User: The target is L-dopachrome isomerase: MPTLTINTNLPADKLPSDFLATTSKVVADSLGKPVSYVVVHINTDQVMSFGGSEELCAVANLYSIGCLSPKENKKHSAALFEHMKNTLGVKKDRMYINFFDVPATDVGYNGKTFAG

The starting minibinder is: SSLWEEYQERVDNLRELVEALEERAKEDGSVQFLPVIREAFRVLNELQAVADRLKRNAGDPRVDAEGRREFDRVRRKLEEVFKFL

Predicted structure:
Amino acid sequence: MPTLTINTNLPADKLPSDFLATTSKVVADSLGKPVSYVVVHINTDQVMSFGGSEELCAVANLYSIGCLSPKENKKHSAALFEHMKNTLGVKKDRMYINFFDVPATDVGYNGKTFAG
Amino acid sequence: SSLWEEYQERVDNLRELVEALEERAKEDGSVQFLPVIREAFRVLNELQAVADRLKRNAGDPRVDAEGRREFDRVRRKLEEVFKFL
Repeated sequence: MPTLTINTNLPADKLPSDFLATTSKVVADSLGKPVSYVVVHINTDQVMSFGGSEELCAVANLYSIGCLSPKENKKHSAALFEHMKNTLGVKKDRMYINFFDVPATDVGYNGKTFAG
Repeated sequence: SSLWEEYQERVDNLRELVEALEERAKEDGSVQFLPVIREAFRVLNELQAVADRLKRNAGDPRVDAEGRREFDRVRRKLEEVFKFL
């Protein structure tokens, strides 16, 4: 039940029209989960700096029930940084990605949690 | 609520959730994950059996304690299946 949130100072008119679909597929493929269960949420036009510079930058959070071990996160990082560079032009040294392994008790869906 | 009523409610909630996930996978063409969903239903049936046993033996403190541990063990087995969804 993955969720990727992205904040960036990229102008909205520079966001590729297929970004949500292509990003959802990258997340799904990297985690090994159904693409239809992925949420991608991006905020453009944000007032941000990275290291004291307002040049193009981003920060992302990836939430998932499992599939976020330290070893797996190296793979996810590589895939997501490449994607962000190729689609949005965000340099790899101007972004952080935070990973949040969320227990089933802490994810709600359809009025319930994944722990019942 | 009694202990077995609480666990039955949790089984019912999980069944509804897995049914919703199955419906979405079918609608969205994610059919390659249907075997994982079938495994979730199989584990869910195992969880139902634990809840049934708790109902039959309600009020025995040793049976209740063992049942809580077994329910948690099987529920965590279902959580491992959810890691593939």

Reply: All structures and outcomes here are computed predictions, not laboratory measurements.

User: With the starting design as the baseline, what does R10K do in the binder's first helix?

Reply: R10 hydrogen-bonds to the backbone of target A115 and rests against G116. With lysine, predicted affinity is about the same. K10 keeps only the G116 contact, and binder R75 and E79 lose a contact with target A115 and a hydrogen bond to target A104, respectively. These interactions appear dispensable.

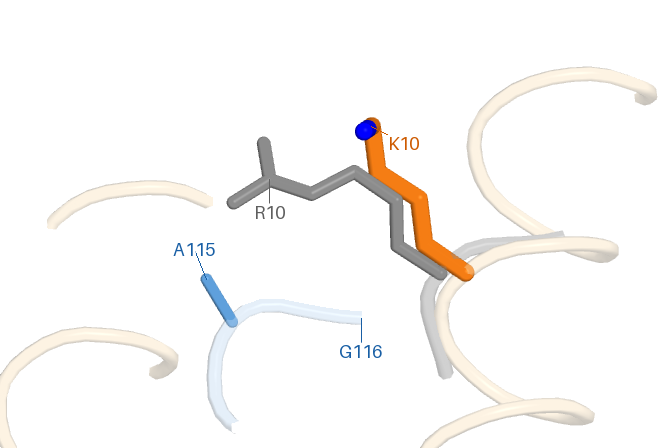
R10K beside target A115 and G116, with the old side chain gray, the new one orange and target residues blue. In every panel, a dashed line is a polar contact in that particular model; the text follows the consensus of the predictions, so the two can differ.

User: What about A20P in the same helix?

Reply: A20 only grazes target Y109 and N110. Proline lowers predicted affinity, and the binder cannot be placed reliably. Lacking a backbone NH, proline probably disrupts the helix.

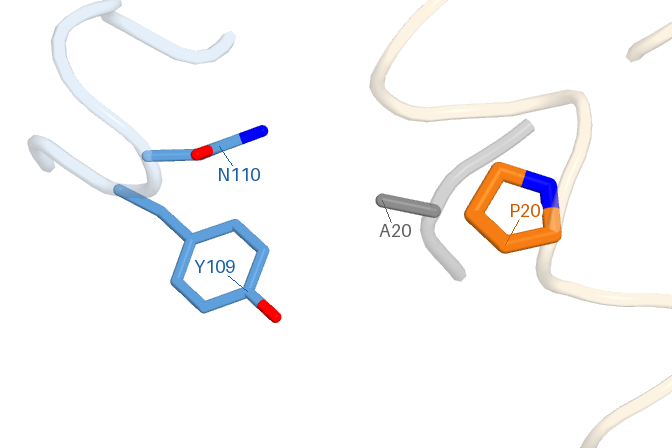
A20P with target Y109 and N110.

User: And S30N, in the loop after that helix?

Reply: S30 hydrogen-bonds to target S36. Predicted affinity is essentially unchanged. Asparagine also bonds to S36, so one neutral polar group seems to stand in for another.

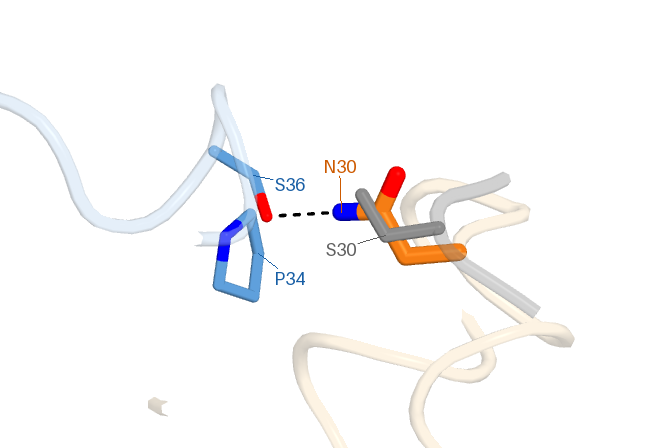
S30N near target P34 and S36.

User: How does L21H fare in the first helix?

Reply: L21 nestles against target M1, Y37 and Y109, and its backbone hydrogen-bonds to Y37. This variant has far lower predicted affinity, with no dependable bound arrangement. A polar imidazole likely suits this largely hydrophobic patch poorly.

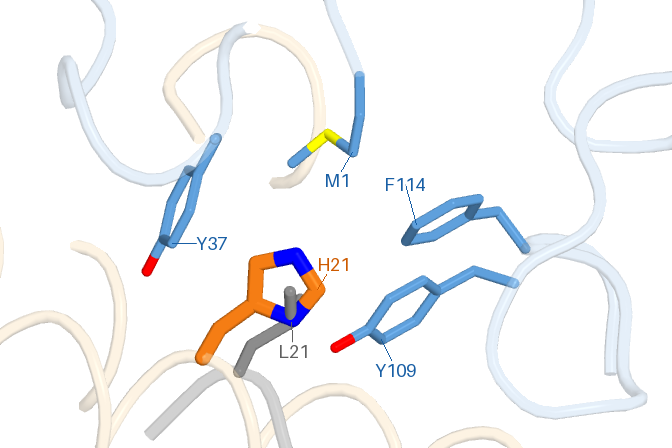
L21H among target M1, Y37, Y109 and F114.

User: What happens with F84Y in the third helix?

Reply: F84 lightly brushes target G32, K33 and P34. Predicted affinity holds about level. Tyrosine just skims G32 and P34, so its hydroxyl apparently adds little.

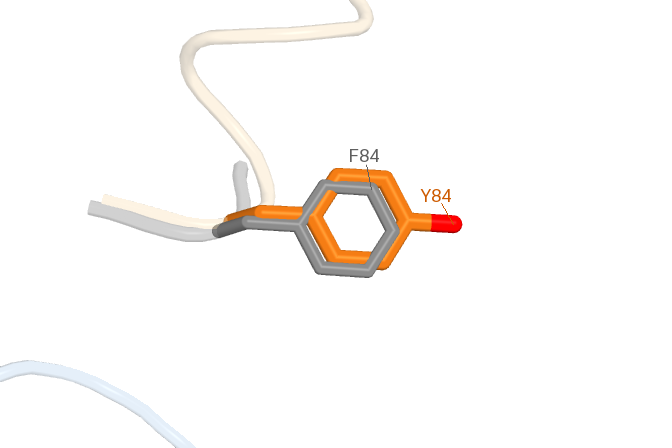
F84Y, with no target residue close enough to draw.

User: And L17W in the first helix?

Reply: L17 lies against target F114. Predicted affinity is much lower with tryptophan. The modelled complex is too uncertain to show contacts, but the bulky indole may not fit where leucine does.

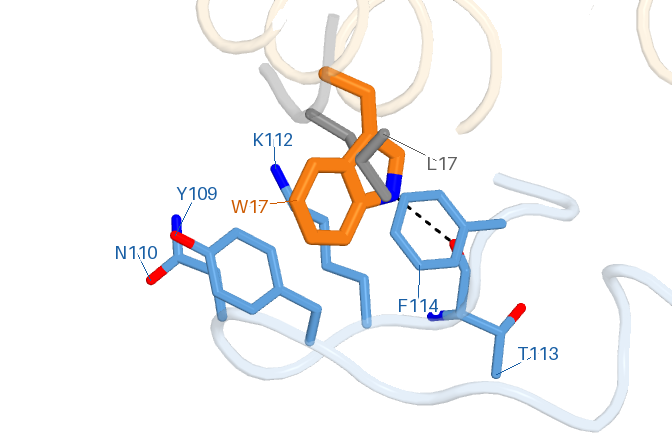
L17W with target Y109, N110, K112, T113 and F114.

User: What does L21Y do?

Reply: It replaces the leucine that meets target M1, Y37 and Y109. Predicted affinity is lower, and the binder's placement becomes uncertain. The long, rigid side chain may crowd the target's own tyrosines.

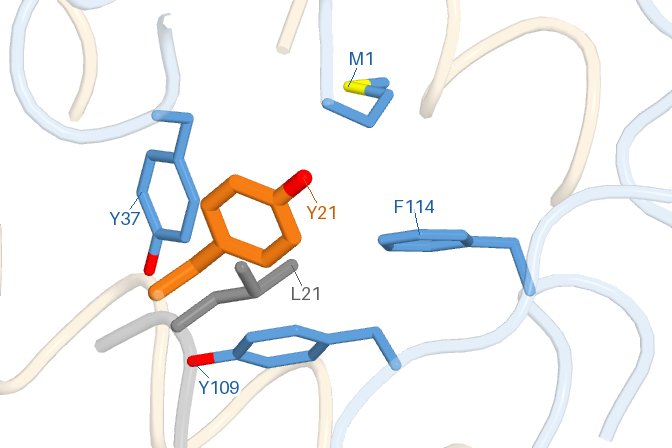
L21Y among target M1, Y37, Y109 and F114.

User: How about R10N?

Reply: R10 contacts target A115 and G116, and swapping it for asparagine leaves predicted affinity about where it was. N10 keeps both interactions. Binder E79 loses its hydrogen bond to target A104, while the backbone of binder L85 gains one to target K33. Arginine itself seems unnecessary here.

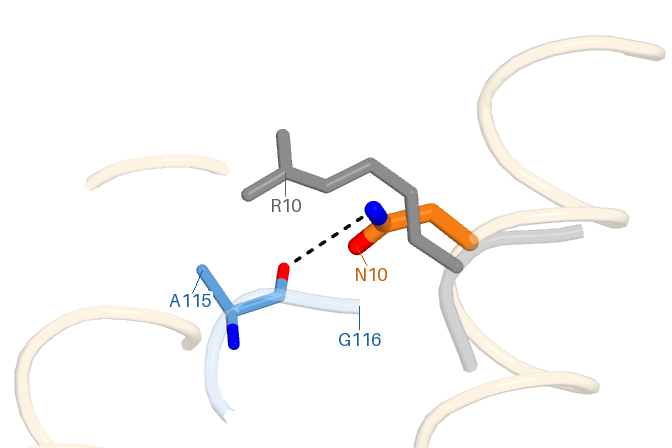
R10N beside target A115 and G116.

User: And L21V?

Reply: Here valine replaces the leucine facing target M1, Y37 and Y109. Predicted affinity falls sharply, leaving no trustworthy complex. Valine is hydrophobic but shorter and less suited to helices. Together with histidine and tyrosine, it suggests that this site needs leucine's shape as well as its nonpolar character.

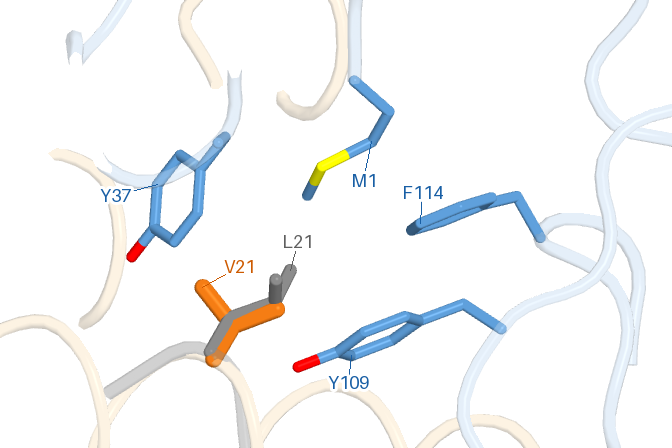
L21V among target M1, Y37, Y109 and F114.

User: What about F33Q in the second helix?

Reply: F33 covers target G32, K33 and P34. Glutamine gives lower predicted affinity and no reliable placement. A flexible amide probably cannot replace a flat ring lying over glycine and proline.

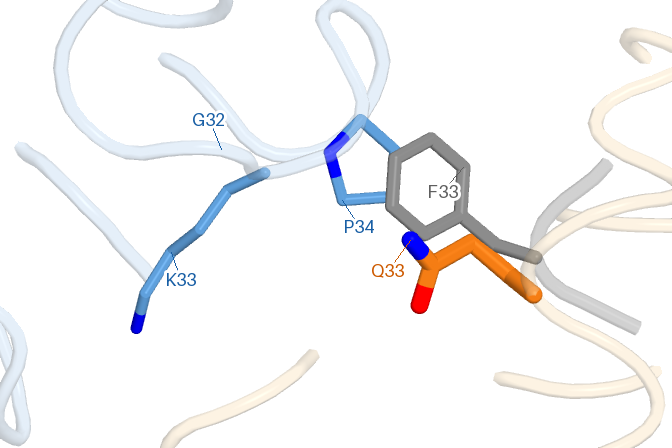
F33Q with target G32, K33 and P34.

User: What does S30D do?

Reply: The loop serine hydrogen-bonds to target S36. With aspartate, predicted affinity is higher, and this variant becomes the baseline. D30 bonds to both the side chain and backbone of S36 and sits against target P34. Since similarly sized asparagine makes no real difference, the charged carboxylate, a strong hydrogen-bond acceptor, is the likely cause.

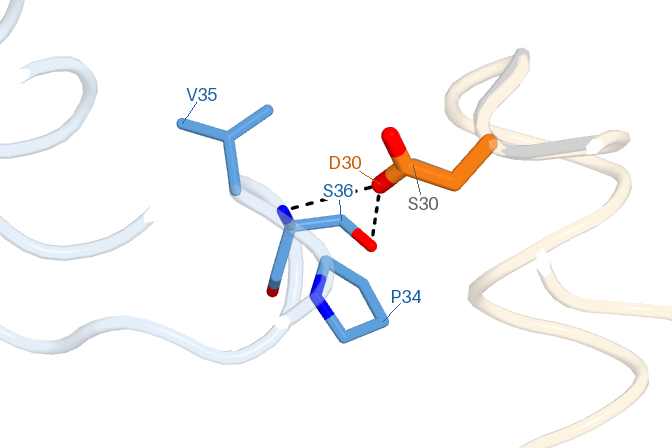
S30D near target P34, V35 and S36.

User: And I37K in the second helix?

Reply: Binder I37 makes only glancing contact with target Y37. Predicted affinity is far lower than the baseline's. K37 finds no stable partner on the target. Binder A20 and L21 gain contacts with target N110 and F114, respectively, while binder E79 loses its bond to target A104. These shifts don't explain so large a drop; isoleucine may support the binder's own core.

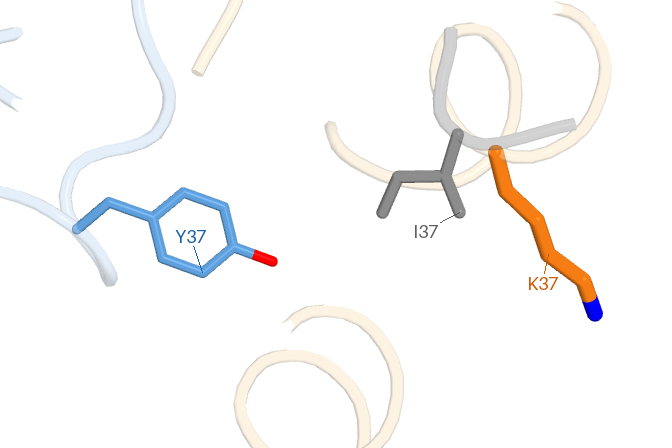
Binder I37K beside target Y37.

User: How does F84R fare?

Reply: F84 sits at the fringe of target G32, K33 and P34. Arginine raises predicted affinity, so F84R joins S30D in the baseline. R84 touches the same residues just as faintly, leaving the gain unexplained by contacts.

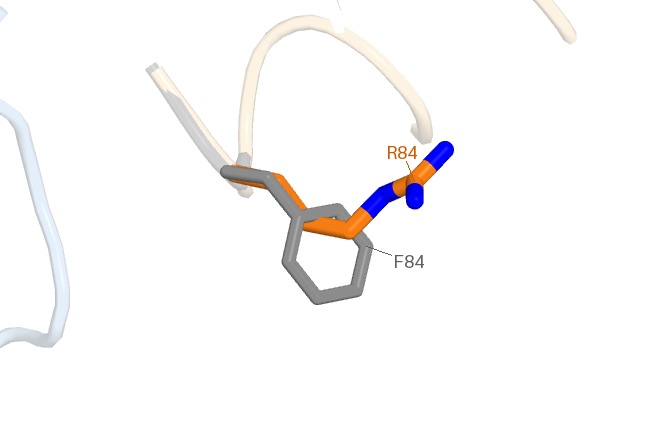
F84R, with no target residue near enough to show.

User: What about D30E?

Reply: D30 meets target P34 and hydrogen-bonds to S36. Predicted affinity hardly moves, so aspartate stays. Glutamate keeps those interactions, adding packing against S36 and a bond to the backbone of target V35. The shared carboxylate seems to matter more than side-chain length.

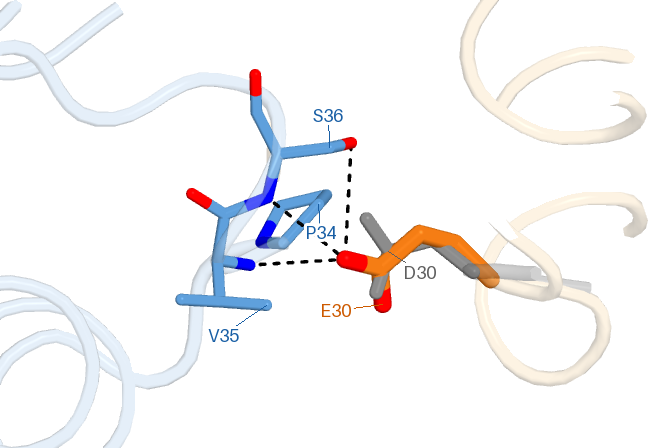
D30E near target P34, V35 and S36.

User: And D28G, toward the end of the first helix?

Reply: D28 leans on target S36. Predicted affinity comes out higher, and the substitution is carried into the baseline. G28 scarcely reaches S36, but binder A25 now meets target Y37, and binder D30 bonds to the backbone of target V35. Glycine may let the helix end and loop settle closer, or relieve repulsion between the two aspartates.

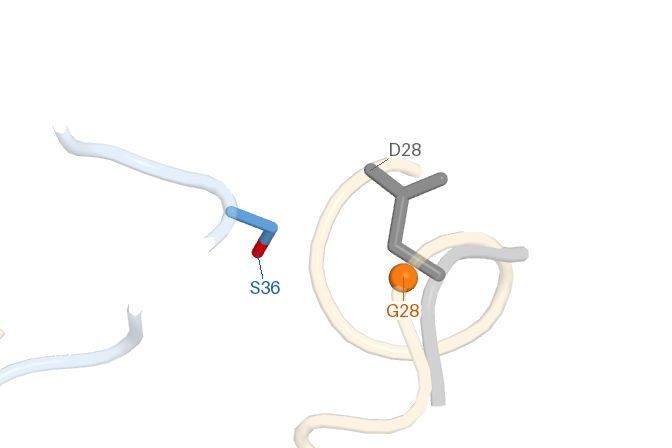
D28G beside target S36.

User: What does F33H do?

Reply: F33 lies across target G32, K33 and P34. Histidine lowers predicted affinity, so phenylalanine stays. H33 still contacts K33 and P34 and hydrogen-bonds to the G32 backbone, while binder R75 loses touch with target A115. As with glutamine, a polar group seems a poor trade for nonpolar surface.

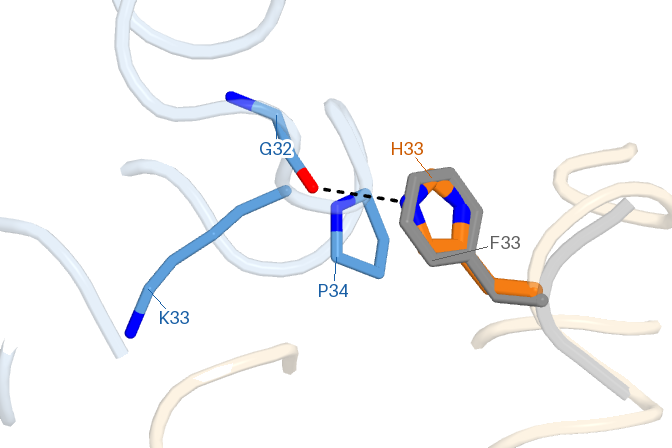
F33H with target G32, K33 and P34.

User: Which design is best overall?

Reply: The one combining D28G, S30D and F84R, whose predicted affinity is far higher than the starting design's: SSLWEEYQERVDNLRELVEALEERAKEGGDVQFLPVIREAFRVLNELQAVADRLKRNAGDPRVDAEGRREFDRVRRKLEEVFKRL

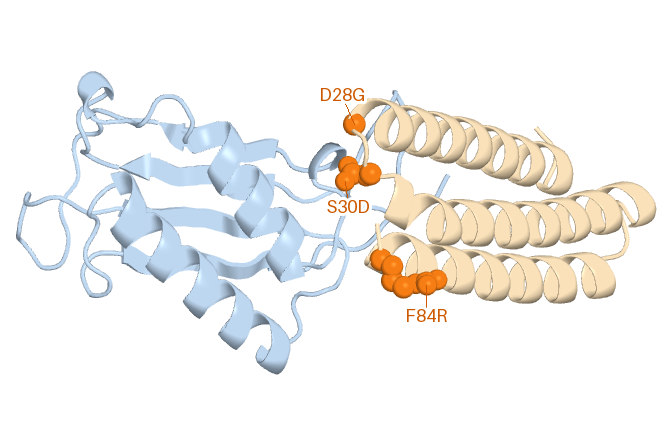
The final complex, with the target pale blue, the binder pale orange and the substitutions D28G, S30D and F84R as orange spheres.

User: What does this target want from a binder?

Reply: The predictions favor well-fitted nonpolar side chains: binder L17 against target F114, L21 against target Y37 and Y109, and F33 over target G32 to P34. They also favor a carboxylate at binder position 30 to hydrogen-bond around target S36, with glycine at 28. Arginine at 84 and isoleucine at 37 are preferred despite little target contact, while position 10 accepts arginine, lysine or asparagine.

The modelled interface also includes a salt bridge from binder E16 to target K112, and binder L14 and F82 against target F114, though no variant tests them.

At the binder positions tested, the predictions argue against proline at 20, tryptophan at 17, a more polar, larger or shorter residue at 21, polar replacements at 33, and lysine at 37.